The target was a DUF3540 domain-containing protein from Myxococcota; the sequence shown may be only one of its domains, and the binder was a nanobody, with each chain numbered sequentially from its first residue.

Target sequence: MSDSSASSEGARGAHLAWAKGGTAELVSLADDAIVLRSTTPAPPGARLEATFEGRAVKIKSHGTHKEADGSFTLKGRLVDANRELRDALARVAQGVG
Starting nanobody: QVQLQESGGGLVQAGGSLRLSCAASGTISGLEYVGWYRQAPGKERELVAGIFKGGGTFYADSVKSRFTISRDNAKNTVYLQMNSLKPEDTAVYYCAAFLGVTGDDTYWGQGTQVTVSS

Here is the predicted structure of the unmutated complex.
């Protein structure tokens, strides 16, 4: 089993850990507009907190769409993100895709 | 399309109670989430409480323990029981729904006024 599978897919480092439990995978980031694939739903207007590679991430949810596989596509907006966090997320969003 | 109808608002003295209802009509096969939001004059709309189809709930800290959200799936209706009302609860209350399978994000009702007098 090769440990290089994450680098070829580019998605392994994309995980966020929700403060209240569960995880999400970064799908896209454009300015402050963020899209995530989440294990848990979030209502529109919810102020969510997560960690990404040890960094605090704050997101205001625009709501979730339940997918056929039971996961959720969450759309939202980054709140109070500094440039270091934005750059880290942008690199992962651009991944090897 | 989904249409949402709020009811149950009104004028009430502080310490009183009101029960808001949000009834959904139209395509109802996928109501995954219904939430109550409120907007007081000069403030942005804020989440008050929400309930998912599976029963999970959310509450804003300011209403926790005083408000209870519940859902009657047979009637496709969500209720917000508001107890121990305070003047700061005065706002227009809106319900919002997310269908989960349509591709639309959120549907909003027209709102119902709740006024809590001291």
């Amino acid at each position: 089993m090769s440990d290089s599978s994450a680098s070829s897919e580019g998605a392994r480092g994309a995980h966020l850990a929700w403060a209240k439990g569960g995880t999400a995978e970064l799908v896209s980031l454009a300015d402050d507009a963020i899209v995530l694939r989440s294990t848990t739903p979030a209502p529109p207007g919810a102020r969510l907190e997560a960690t990404f590679e040890g960094r605090a991430v704050k997101i205001k949810s625009h709501g979730t769409h339940k997918e056929a596989d039971g996961s959720f596509t969450l759309k939202g907006r980054l709140v109070d993100a500094n440039r270091e966090l934005r750059d880290a997320l942008a690199r992962v969003a651009q991944g090897v895709g | 399309q989904v249409q949402l109808q709020e009811s149950g608002g009104g004028l009430v003295q502080a310490g009183g109670s009101l029960r808001l209802s949000c009834a959904a009509s139209g395509t109802i096969s996928g109501l995954e989430y219904v939430g109550w939001y409120r907007q007081a004059p000069g403030k942005e709309r804020e989440l008050v409480a929400g309930i998912f189809k599976g029963g999970g709930t959310f509450y804003a800290d300011s209403v926790k323990s005083r408000f209870t959200i519940s859902r009657d799936n047979a009637k496709n209706t969500v209720y917000l029981q508001m107890n121990s009302l305070k003047p700061e609860d005065t706002a227009v209350y809106y319900c919002a729904a997310f269908l989960g399978v349509t591709g639309d994000d959120t549907y909003w009702g027209q709102g119902t006024q709740v006024t809590v007098s001291s």

Both the structures and the outcomes reported here were computed, not measured: the effect of each replacement was inferred from how a structure prediction model judged the interface.

Trial 1 tested Tyr33→Glu on the starting design. Tyr33 lay in CDR1, where its ring rested against target residues Pro43 and Pro44. With Tyr33→Glu, predicted binding came out weaker than for the running best, which therefore stayed the starting design. The variant was not placed on the target with any certainty, so no new contacts could be read. A likely reason is that glutamate put a charge where an aromatic ring had met two apolar prolines.

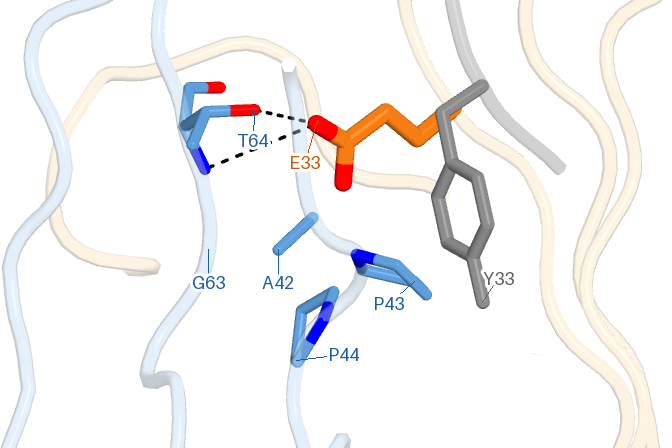
Close-up of Tyr33→Glu, with the old side chain in gray, the new one in orange and target residues, including Pro43 and Pro44, in blue. Dashes in these pictures mark polar contacts in a single prediction; some don't hold up in repeat predictions, and the text doesn't count them.

Trial 2 combined Glu32→Arg + Phe58→Asp + Asp105→Ser. Glu32, in CDR1, made only slight contact with target Lys66; Phe58, in CDR2, lay against target Pro43; Asp105, in CDR3, had no lasting contact with the target. The three replacements together were predicted to leave the binder holding the target less tightly, and the running best was unchanged. No reliable pose was obtained. The loss of the Phe58 ring from Pro43 may have mattered most, since aspartate is small and charged, but the trial could not separate the three changes.

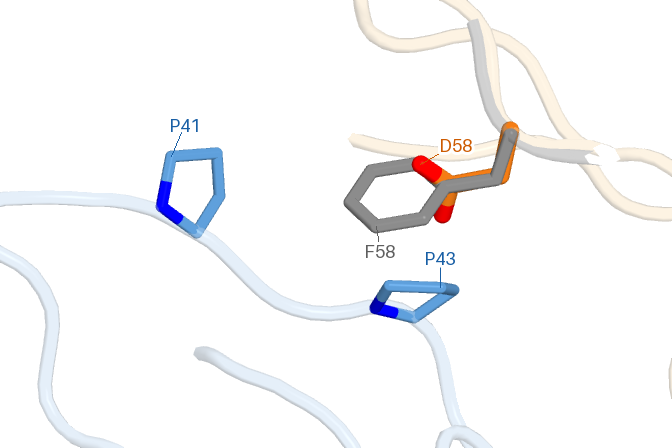
Close-up of Phe58→Asp, laid onto the earlier design's pose, with target residues Pro41 and Pro43.

Trial 3 returned to CDR1 with Tyr33→Asn, again replacing the ring that covered target Pro43 and Pro44. By prediction, Tyr33→Asn left the nanobody a weaker binder, and the running best was retained. The model did not settle on a trustworthy arrangement for this variant either. Asparagine carries no charge, but it is polar and lacks an aromatic ring, so it was probably a poor partner for the prolines.

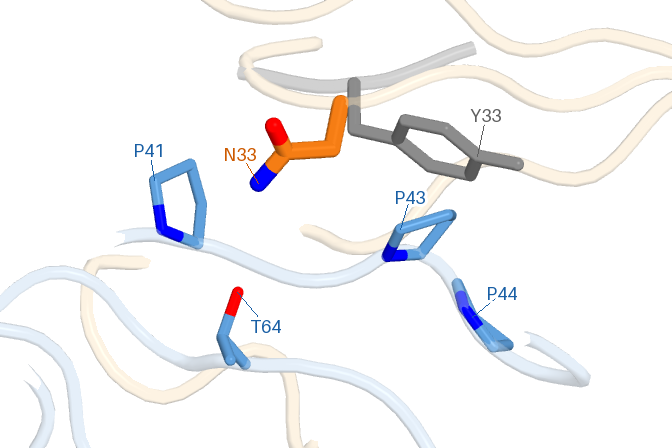
Close-up of Tyr33→Asn, laid onto the earlier design's pose, with target residues including Pro43 and Pro44.

Trial 4 moved to CDR3 with Val101→Gly. In the running best, Val101 had no stable contact with the target. The replacement was predicted to strengthen binding, and the variant became the running best. Gly101 now formed a backbone-to-backbone hydrogen bond with target Thr64, and Phe58 of the binder additionally reached target Leu48. Glycine has no side chain, which may have let the two backbones come together.

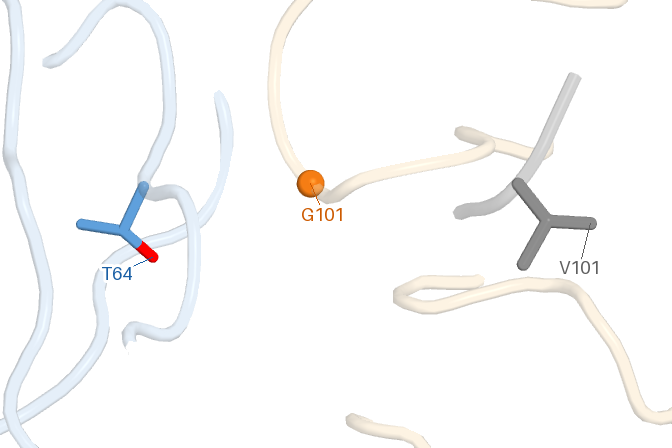
Close-up of Val101→Gly, with the old binder laid onto the new pose and target residue Thr64 drawn.

Trial 5 tested Phe52→Trp in CDR2. Phe52 sat over a short run of the target, touching Pro41, Ala42 and Pro43. It was binding to the target that was assessed for the Phe52→Trp variant, and the variant was predicted to bind less strongly than the running best, which was kept. Its position on the target was too uncertain for contacts to be described. Tryptophan is also aromatic and largely apolar, so its greater bulk is the likelier problem.

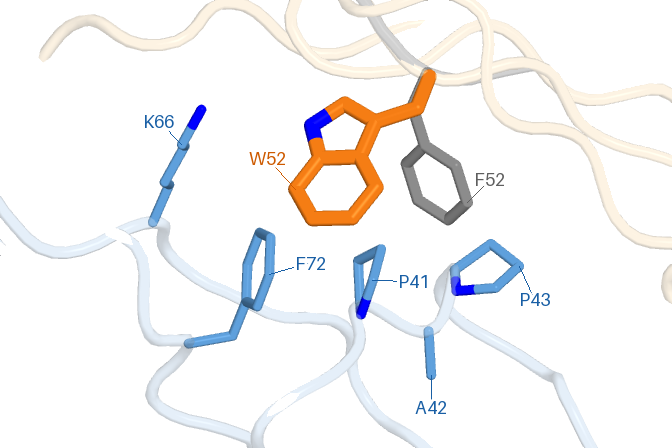
Close-up of Phe52→Trp, laid onto the earlier design's pose, with target residues including Pro41, Ala42 and Pro43.

Trial 6 tested Gly100→Phe in CDR3, beside the glycine introduced in trial 4. Gly100 had only light contact with target Thr64 and His65. In the Gly100→Phe variant, predicted recognition of the target was poorer, and the running best stood. No dependable contacts emerged for Phe100. The large ring may have been difficult to accommodate where the loop had carried no side chain at all.

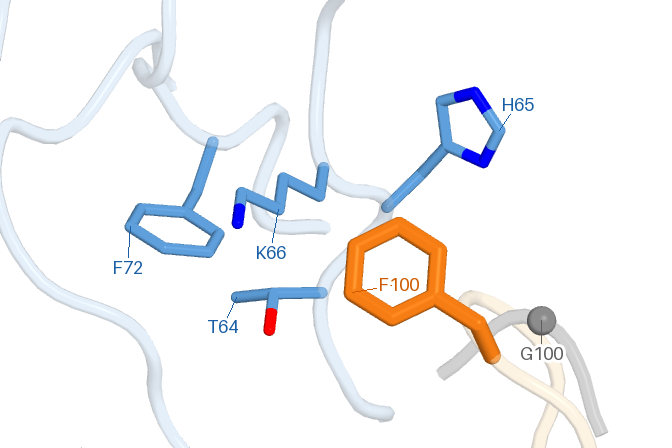
Close-up of Gly100→Phe, with target residues including Thr64 and His65.

Trial 7 tested Gly103→Asp, also in CDR3. Gly103 had grazed target Pro44 and His62 without holding either firmly. With Gly103→Asp, binding came out stronger than for the running best in the prediction, and the variant took its place. Asp103 lay against both residues and made two kinds of hydrogen bond to His62, one between backbones and one involving its side chain. Tyr37, a framework residue, no longer packed against target Pro44. The new polar side chain, able to bond with His62, probably outweighed that loss.

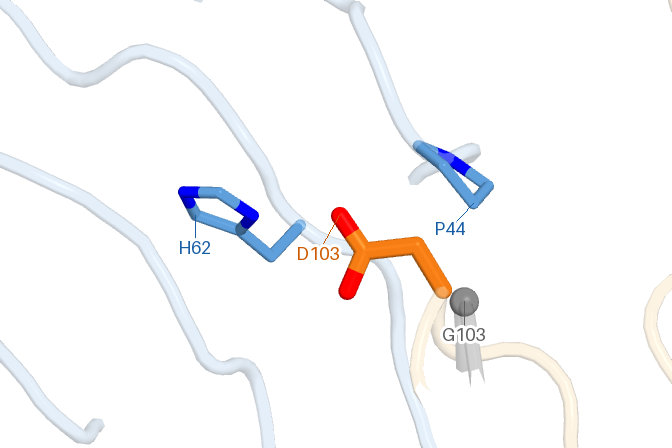
Close-up of Gly103→Asp, with target residues Pro44 and His62.

Trial 8 tested Gly101→Leu, at the position whose backbone bonded to target Thr64 in the running best. The prediction was that Gly101→Leu left the binder gripping the target less tightly, so glycine remained at 101. The variant gave no pose firm enough to show whether the backbone bond survived. Leucine is a bulky side chain where glycine has none, and that bulk may have kept the loop from its earlier position.

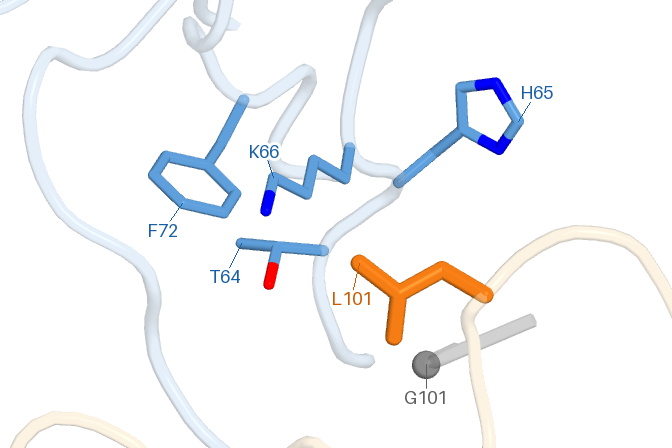
Close-up of Gly101→Leu, with target residues including Thr64 and His65.

Trial 9 tested Phe58→Leu in CDR2. Phe58 now lay against target Pro43 and Ala46. The prediction was that Phe58→Leu left the nanobody a far weaker binder, and the running best was kept. The modelled interface was no longer well defined. Leucine is apolar, so loss of greasy character is an unlikely explanation; the missing aromatic ring is a more plausible one.

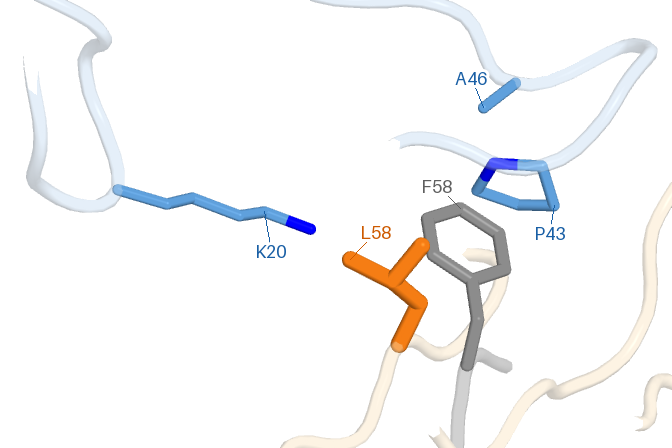
Close-up of Phe58→Leu, with target residues Lys20, Pro43 and Ala46.

Trial 10 combined Phe58→His + Asp103→Ala + Asp104→Gly. Phe58 covered target Pro43 and Ala46; Asp103 packed on Pro44 and His62 and hydrogen-bonded to His62; Asp104, its CDR3 neighbor, formed a salt bridge with target Lys75. Together the replacements were predicted to impair binding severely, and none was carried forward. The model offered no settled interface. The set removed two acidic side chains with polar contacts and exchanged a greasy ring for a more polar one, but the share of each in the loss is unknown.

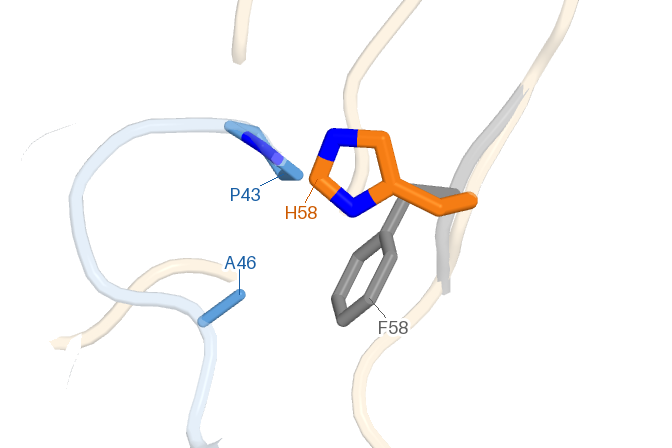
Close-up of Phe58→His, laid onto the earlier design's pose, with target residues Pro43 and Ala46.

Trial 11 tested Gly101→Phe, once more at the glycine whose backbone bonded to target Thr64. Binding to the target was again what was assessed, and the Gly101→Phe variant was predicted to bind less strongly than the running best, which stayed in place. This time the new contacts were visible: Phe101 packed on target His65, Thr73 and Lys75. In exchange, the backbone bond to Thr64 disappeared, as did the packing of Thr102 on Gly63 and Thr64 and the backbone bond between Asp103 and His62. The bulky ring probably gained its own contacts at the expense of its neighbors'.

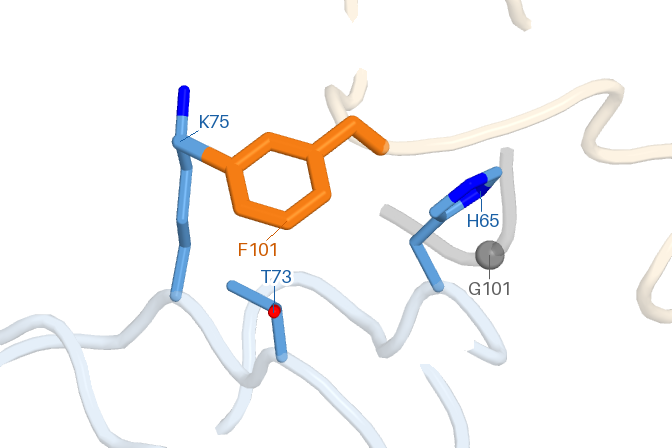
Close-up of Gly101→Phe, with the old binder laid onto the new pose and target residues His65, Thr73 and Lys75.

Trial 12 tested Tyr33→Phe in CDR1, which removed only a hydroxyl group from the ring facing target Pro43 and Pro44. In the Tyr33→Phe variant, predicted recognition of the target was better, and Phe33 entered the running best. The new ring packed on the same two prolines, so the listed contacts do not account for the gain. Phenylalanine's less polar ring may simply have suited this apolar surface better.

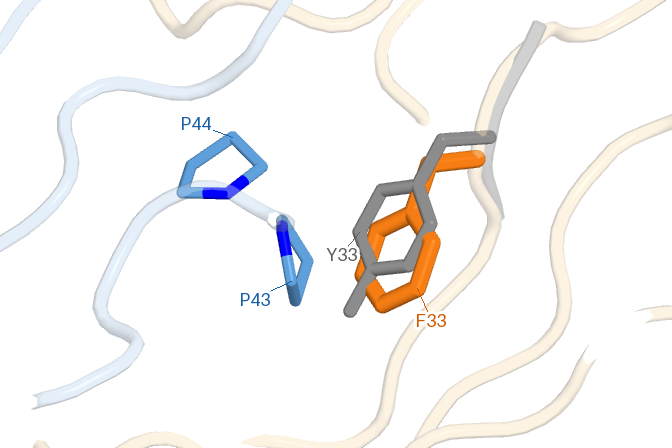
Close-up of Tyr33→Phe, with target residues Pro43 and Pro44.

Trial 13 combined Phe52→Leu + Phe98→Leu + Gly100→Ala. Phe52 packed on target Pro41, Ala42 and Pro43; Phe98, in CDR3, packed on Pro44; Gly100 lightly touched Thr64 and His65. With all three, binding came out weaker than for the running best, again by prediction, and the running best was kept. The pose shifted. Leu52 held only Pro41, Leu98 just reached Thr64, and Ala100 packed on Lys66. Glu32 and Asp103 gained contacts, with Lys66 and Phe72 and with His65, while Phe33 lost Pro44, Leu47 lost Pro43 and Glu44 lost its salt bridge to Lys60. Losing two aromatic rings probably weakened the hold on the proline-rich stretch, although the three changes were not separated.

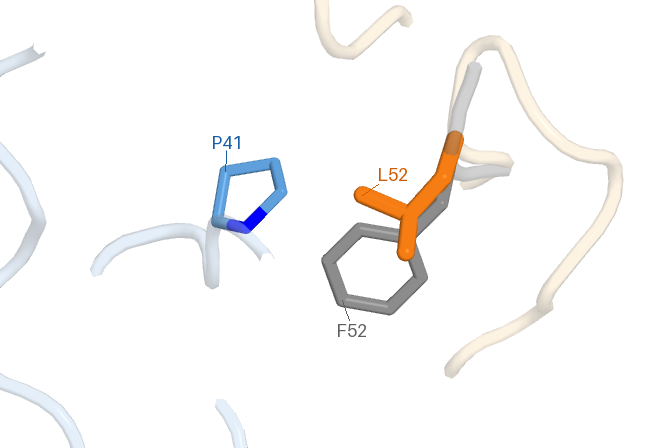
Close-up of Phe52→Leu, with the old binder laid onto the new pose and target residue Pro41 drawn.

Trial 14 tested Asp103→Ile, at the CDR3 residue that packed on target His62 and bonded to it through both backbone and side chain. Asp103→Ile was predicted to leave the binder holding the target less tightly, and aspartate was retained. Ile103 packed on Pro44 and His62 and kept the backbone bond, but the side-chain bond was gone. Farther away, Leu47 lost its contact with Ala46, and Asp61 lost its salt bridge with Lys20. An apolar side chain cannot replace aspartate's hydrogen bond, which may explain part of the decline.

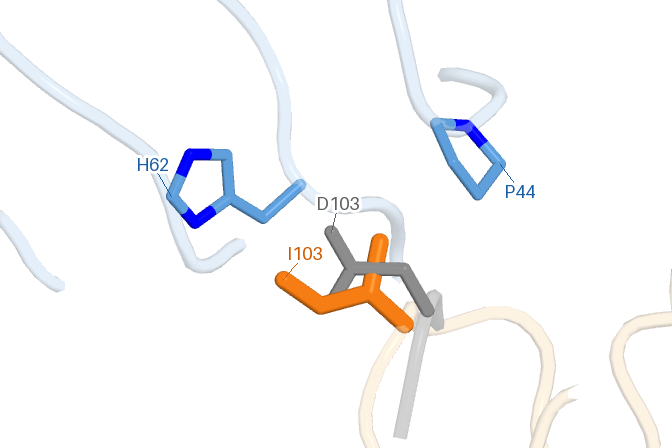
Close-up of Asp103→Ile, with target residues Pro44 and His62.

Trial 15 tested Phe58→Glu, at the CDR2 ring resting on target Pro43 and Ala46. Phe58→Glu was predicted to leave the nanobody a far weaker binder, and the running best did not change. No interface could be assigned with confidence. A charged, nonaromatic side chain was probably a poor match for a proline and an alanine.

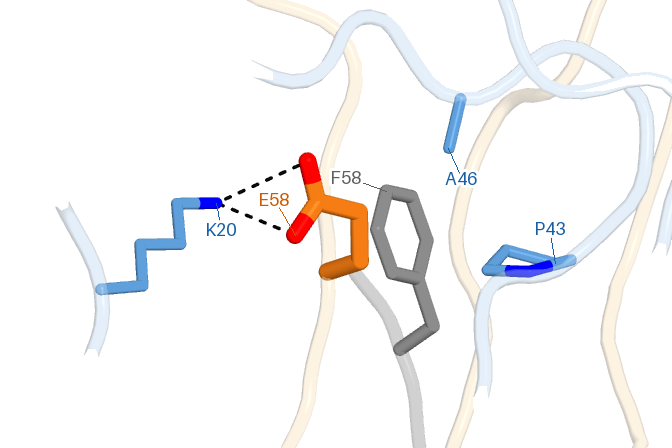
Close-up of Phe58→Glu, with target residues Lys20, Pro43 and Ala46.

Trial 16 tested Glu32→Ala in CDR1. In the running best, Glu32 had no lasting contact with the target. The replacement was predicted to impair binding, and by a wide margin, so Glu32 was kept. The variant had no reliably placed interface, and the earlier contacts offer no explanation for so large an effect.

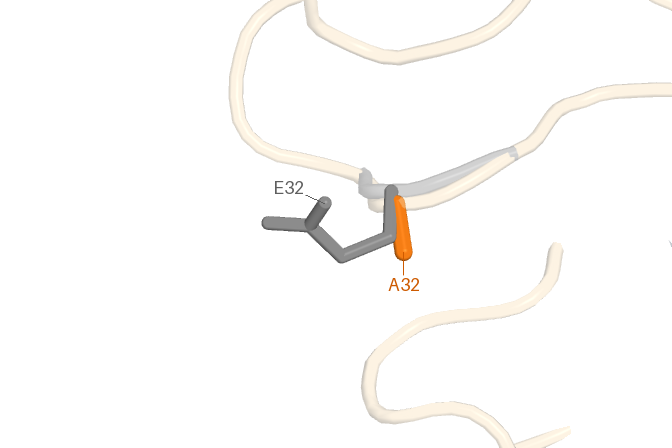
Close-up of Glu32→Ala, laid onto the earlier design's pose, with no target residue close enough to be drawn.

Trial 17 combined Glu32→Ala + Leu99→Pro + Gly100→Thr. Neither Glu32 nor Leu99, a CDR3 residue, had a stable contact with the target, and Gly100 only brushed Thr64 and His65. Binding to the target was assessed for the combined variant, which was predicted to bind more strongly than the running best and replaced it. Contacts at the three positions were essentially unchanged, so they do not explain the gain. Alanine at 32 had fared badly alone, so the predicted benefit depended on the company of one or both CDR3 changes; which one is not known.

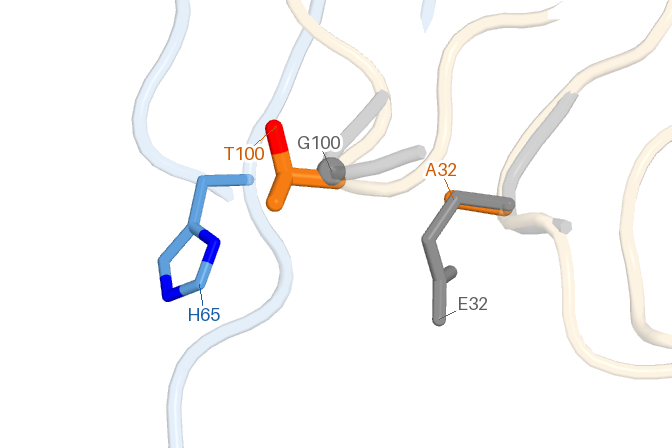
Close-up of Gly100→Thr and Glu32→Ala, with target residue His65.

The variant from trial 17 was the best design overall, and it was predicted to bind far better than the starting nanobody. It carried Glu32→Ala + Tyr33→Phe + Leu99→Pro + Gly100→Thr + Val101→Gly + Gly103→Asp.

Final design: QVQLQESGGGLVQAGGSLRLSCAASGTISGLAFVGWYRQAPGKERELVAGIFKGGGTFYADSVKSRFTISRDNAKNTVYLQMNSLKPEDTAVYYCAAFPTGTDDDTYWGQGTQVTVSS

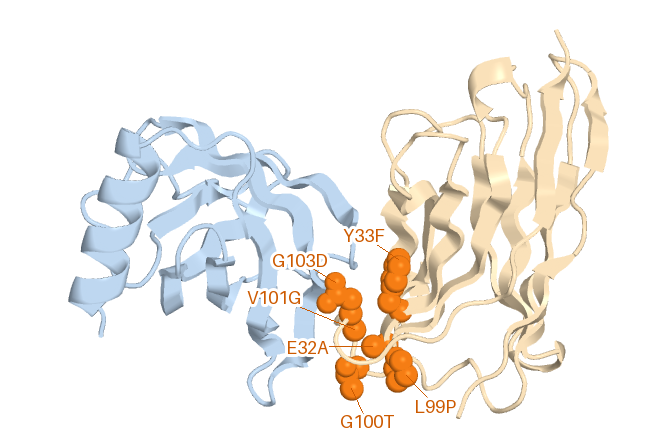
The whole final complex, with the target in pale blue, the binder in pale orange and the side chains that differ from the start shown as orange spheres.

For this target, the predictions favored a binder that covered the apolar stretch from Pro41 to Ala46 with aromatic rings and met the nearby strand, from His62 to Thr64, with a closely fitting CDR3. Position 33 favored phenylalanine over tyrosine, while glutamate and asparagine both fared worse than tyrosine. Position 58 needed phenylalanine most clearly: leucine and glutamate were each far worse alone, and aspartate and histidine appeared only in losing combinations. Position 52 also favored phenylalanine; tryptophan was worse, and leucine failed as part of a set. Phe98 packed on Pro44, but its importance was never tested alone.

In CDR3, position 101 favored glycine, whose backbone bonded to Thr64; valine, leucine and phenylalanine were all less favorable. Position 103 favored aspartate, which bonded to His62, over glycine or isoleucine. Asp104 formed a salt bridge with Lys75 and seems worth keeping, though it was changed only alongside other residues. At position 100, phenylalanine was unfavorable, while threonine was accepted in a winning combination. Alanine at 32 should not be used by itself on this evidence, since it was predicted to help only in company with the changes at 99 and 100. Overall, the predictions advise against replacing the rings at 33 and 58 with charged or polar side chains, and against bulk at position 101.